The target is the Hpt protein from Alphaproteobacteria.

Target sequence: MMSKIIDLDHLNAMTGGDVELAREVLGIFKHQSDIWGRLLDVNAPCEQWADAAHSIKGSARSIGAMELGEACHAAEIRGREGNVSAAEAGVLISAIKDKMTEATEALAKVEHQLSMSESFKAS

Starting binder sequence: SYDEERRRYLREADAMLREAEELRQYVEPSVFEKYQRVASRFRALVAGERDARLRAELAGHLAKFAEQFLTEARILKSVAENN

All structures, and all judgments of stronger, weaker or unchanged binding, were computed rather than measured.

The first mutant changed the binder's R to N at position 41 and F to A at position 65. R41, in helix 2, had formed a salt bridge with target D18 and touched E20 and L21; F65, in helix 3, had rested on target I28. Predicted binding was severely impaired. No reliable complex emerged, so neither replacement could be singled out, and the starting design remained the incumbent.

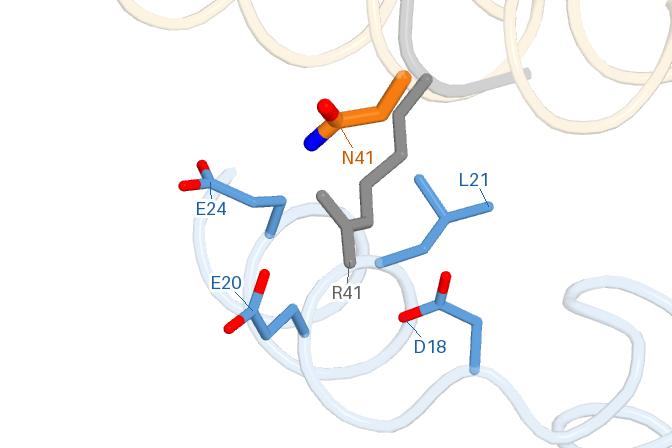
R to N at position 41 near target D18, E20 and L21, with the old side chain gray, the new one orange and target residues blue. Here and below, any dashes link polar atoms that lie close in one sampled model; only those that persist from model to model count as bonds in the text.

The next mutant combined V to I at position 31, in helix 2, with H to Y at position 61, in helix 3. The old residues had touched target H31 and M14, respectively. The modelled grip neither tightened nor loosened appreciably. Both replacements kept those partners, although binder R41 lost some packing against target D18 and E20.

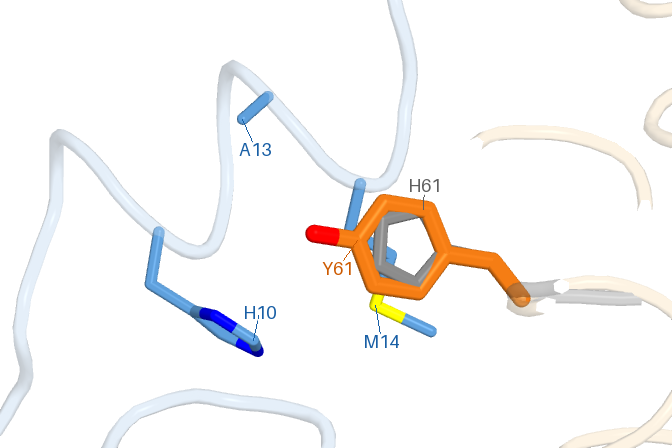
H to Y at position 61, beside target H10, A13 and M14.

V to I at position 31 was then made alone, opposite target H31. Neither mutant nor incumbent was clearly the better predicted binder. Isoleucine's extra methylene group found no new partner, and valine stayed.

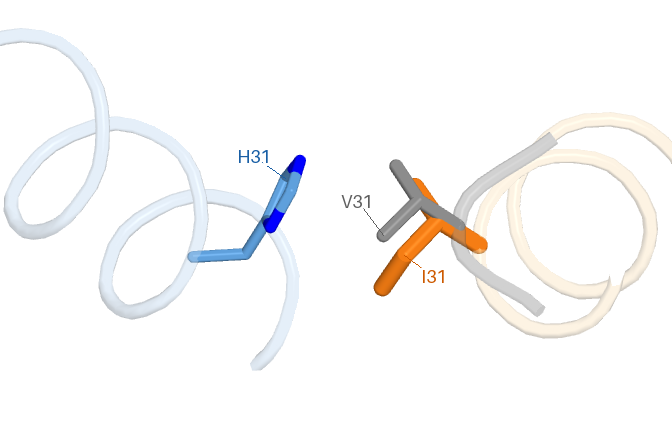
V to I at position 31, beside target H31.

K to Y at position 34 replaced a helix 2 lysine that had paired with target E24 and lain against G27 and I28. Modelled with the target, this mutant seemed a far weaker binder. It had no dependable placement; plausibly, a bulky neutral ring could not substitute for a flexible positive side chain beside the glutamate.

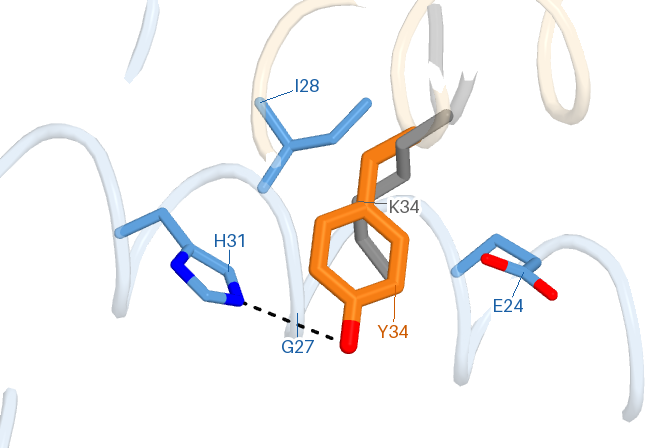
K to Y at position 34, near target E24, G27 and I28.

V to F at position 38 came with R to A at position 41. The helix 2 valine had touched target E24 and I28, and the arginine target D18, E20 and L21. Computed binding suffered greatly, and no convincing complex formed. Crowding by the ring, loss of the arginine's contacts, or both may have been responsible.

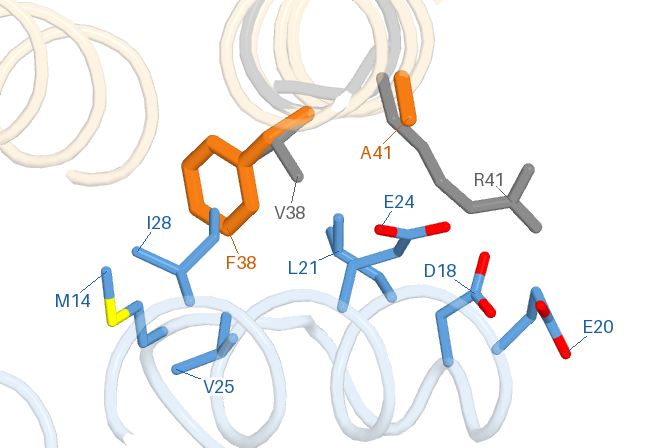
V to F at position 38 and R to A at position 41, near target D18, L21, E24 and I28.

L to F at position 58 enlarged a helix 3 residue that had only grazed target A13, M14 and G16. Predicted binding was greatly improved, and this mutant became the incumbent. The ring settled against G16 in a target loop, where glycine's lack of a side chain probably let it approach the backbone closely. The gain came although binder Y35 lost contact with target H31, and binder Q68 its hydrogen bond to target Q32.

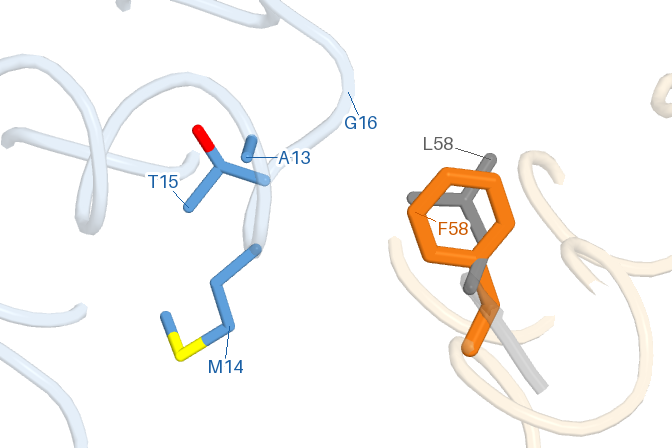
L to F at position 58, beside target A13, M14, T15 and G16.

V to S at position 31 was paired with K to R at position 34. Valine had touched target H31, and lysine target E24 and I28. The computed grip stayed about as firm as the incumbent's. Serine added a hydrogen bond to target H31, while arginine kept the salt bridge and also reached target G27. The extra contacts brought no evident benefit, and neither replacement was kept.

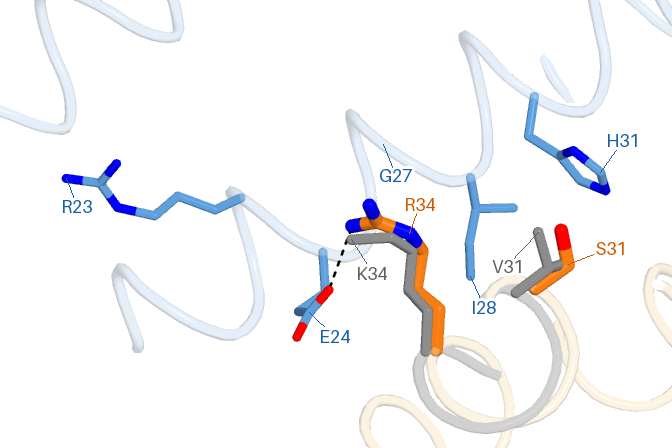
V to S at position 31 and K to R at position 34, near target E24, G27, I28 and H31.

Another mutant joined F to W at position 42, in helix 2, with F to L at position 65. The first ring had contacted target M14 and L21, the second target I28. The prediction favored neither mutant nor incumbent. Tryptophan added contact with target V25 and a hydrogen bond to the M14 backbone, while leucine still met I28. Both apparently preserved the hydrophobic packing, and the incumbent stood.

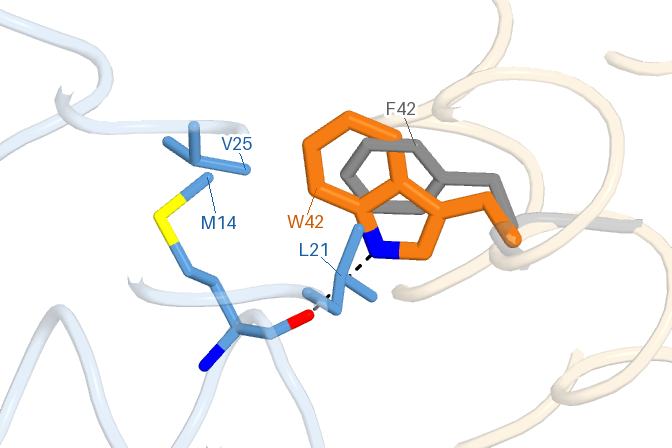
F to W at position 42, among target M14, L21 and V25.

V to A at position 38 shortened a side chain nestled among target L21, E24 and I28. In the modelled complex, the mutant appeared to be a weaker binder. Alanine scarcely reached those residues, suggesting a loss of packing that nothing in this design made up for.

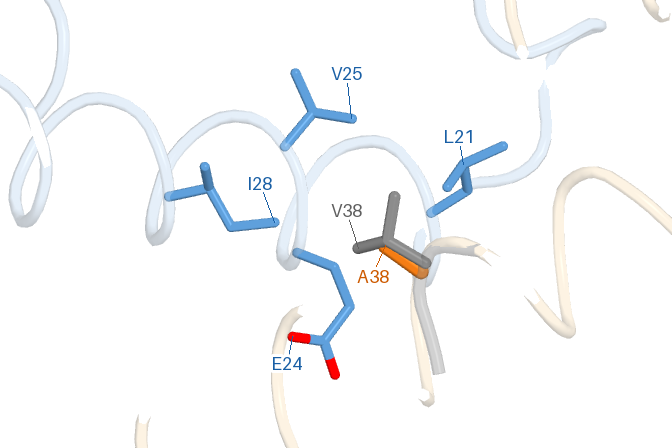
V to A at position 38, among target L21, E24 and I28.

F to L at position 42 exchanged the ring lying against target M14 and L21 for a branched side chain. Predicted binding suffered. Leucine held on to M14 but lost L21, probably because it was too small to span the patch.

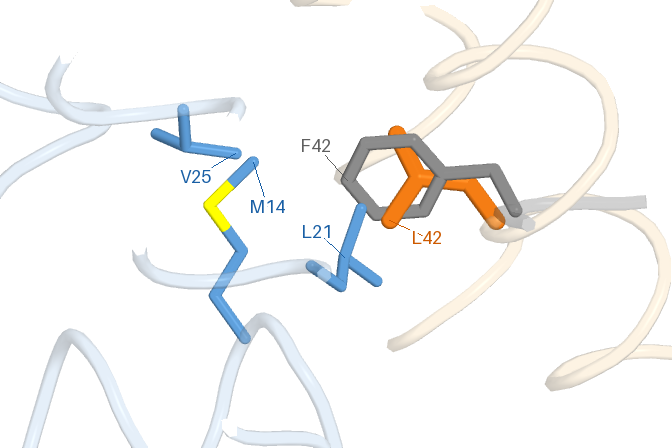
F to L at position 42, near target M14, L21 and V25.

V to I at position 31 returned alongside I to Y at position 75, in helix 3. The old residues had touched target H31 and W36, respectively. Computed binding was improved, and both replacements entered the incumbent. Binder I31 still met only target H31, whereas Y75 spread across target I35, W36 and L39. This broader hydrophobic contact was the likely cause, since the isoleucine alone had made little difference earlier.

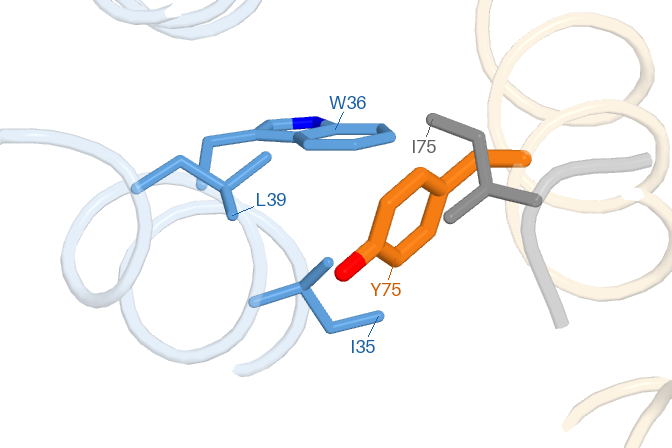
I to Y at position 75, beside target I35, W36 and L39.

K to R at position 34 was next combined with V to A at position 38. Both old residues had contacted target E24 and I28, and valine also L21. The predicted grip was essentially unchanged, so neither was adopted. Alanine again made scant contact, but binder R34 kept the salt bridge and, like R37, now packed against target E24. That packing, or the stronger incumbent, may have cushioned the loss.

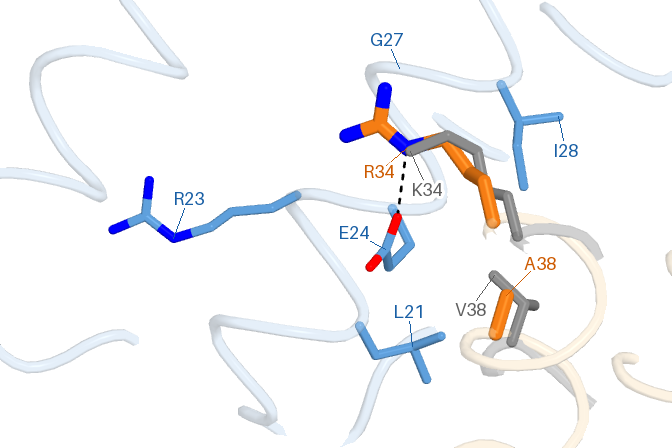
K to R at position 34 and V to A at position 38, near target L21, E24 and I28.

F to Y at position 58 accompanied F to L at position 65. The former ring had covered target G16, the latter target V25 and I28. Neither mutant nor incumbent emerged as the better predicted binder. Tyrosine stayed on G16, suggesting that either aromatic ring suited the loop, while leucine only brushed I28.

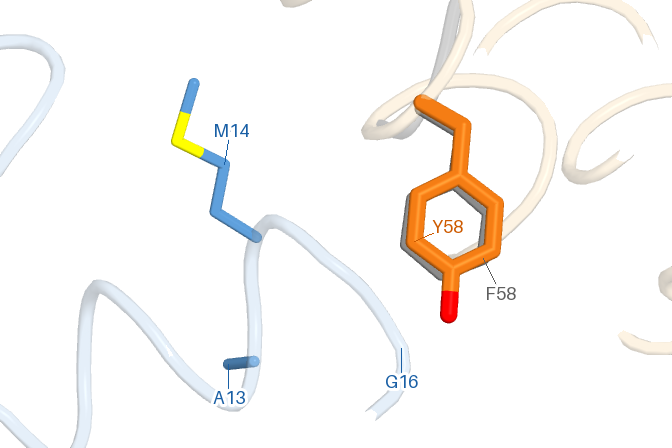
F to Y at position 58, beside target A13, M14 and G16.

F to L at position 65 was also made alone, removing the ring from target V25 and I28. Modelled in complex, the mutant seemed no different as a binder. Leucine hardly reached I28, so the ring's contacts apparently contributed little in this incumbent.

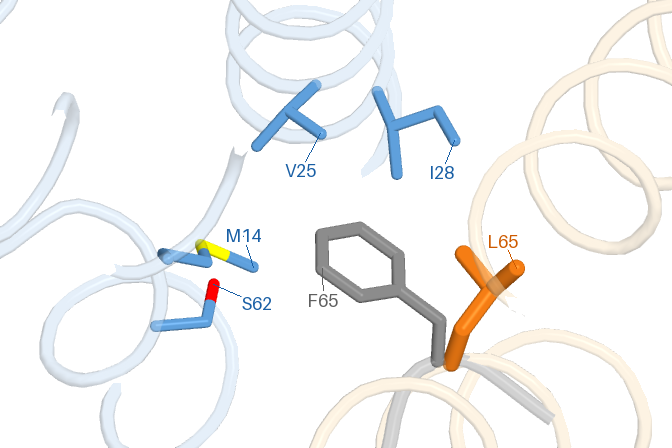
F to L at position 65, near target V25 and I28.

L to A at position 45 trimmed a helix 2 residue that had leaned on target T15. Computed binding was largely unaffected. Alanine made no lasting contact with the target, implying that the leucine's contribution was small.

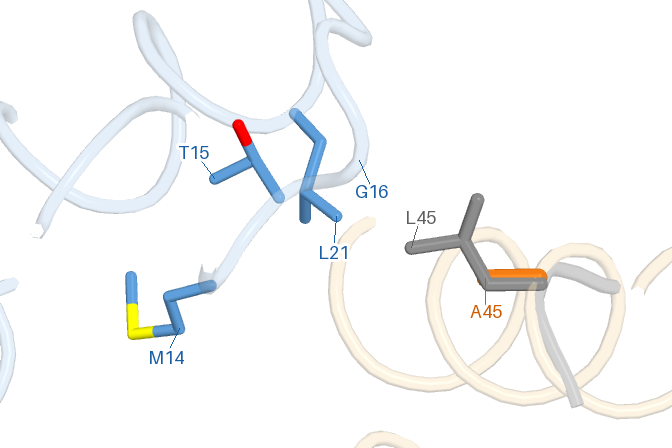
L to A at position 45, near target T15, G16 and L21.

R to H at position 41 replaced the arginine that had paired with target D18 and touched E20 and L21. Predicted binding was about the same. Histidine lost D18 but kept the other two partners, suggesting that the salt bridge was dispensable here.

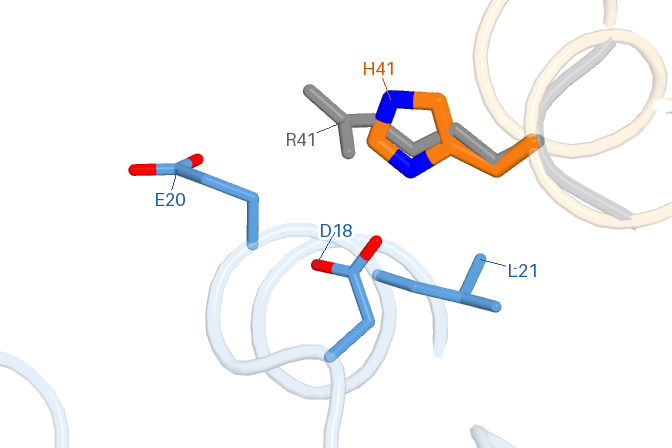
R to H at position 41, beside target D18, E20 and L21.

P to E at position 29 was made with F to Y at position 42. The helix 2 proline had had no regular target partner, while the phenylalanine had touched target M14, L21 and V25. The modelled grip was neither clearly tighter nor looser, and the incumbent stood. Glutamate also found no steady partner. Tyrosine kept M14 and L21, lost V25 and hydrogen-bonded to the M14 backbone, perhaps an even trade.

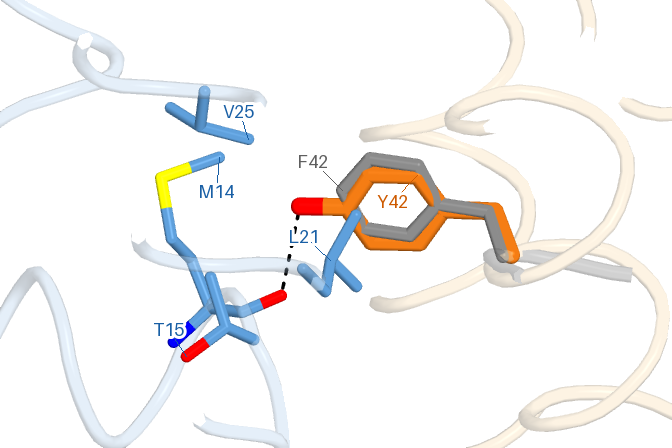
F to Y at position 42, among target M14, L21 and V25.

The best design overall carried V to I at position 31, L to F at position 58 and I to Y at position 75, and was predicted to bind far better than the start.

Final binder sequence: SYDEERRRYLREADAMLREAEELRQYVEPSIFEKYQRVASRFRALVAGERDARLRAEFAGHLAKFAEQFLTEARYLKSVAENN

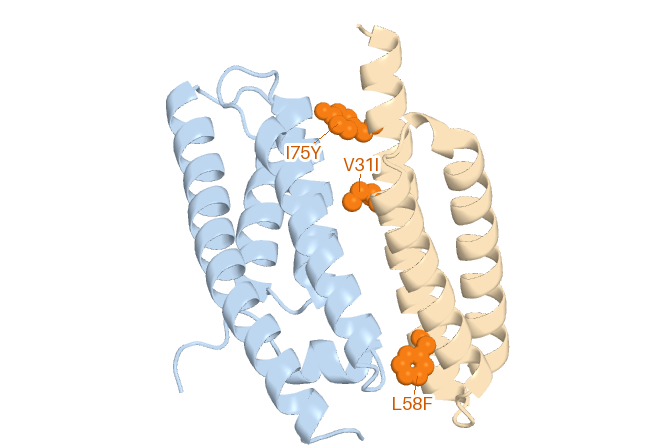
The final complex, with the target pale blue, the binder pale orange and side chains that differ from the start as orange spheres.

Against this target, the predictions favored aromatic side chains at three binder positions: F or Y at 58 against target G16, Y at 75 across target I35, W36 and L39, and F, W or Y at 42 spanning target M14 and L21. They also favored a positive K or R at binder position 34 beside target E24, and a compact valine at 38 against target L21 and I28. In the final model, binder R37 also paired with target E24, and binder Y35 and E72 hydrogen-bonded to target Q32, though none of these three was varied.

Binder positions 31, 45 and 61 tolerated the replacements tried, as did 41 with histidine and 65 with leucine. The predictions argued against tyrosine at 34, leucine at 42 and alanine alone at 38. They also argued against combining a short residue at 41 with alanine at 65 or phenylalanine at 38, although the blame within those pairs remained unresolved.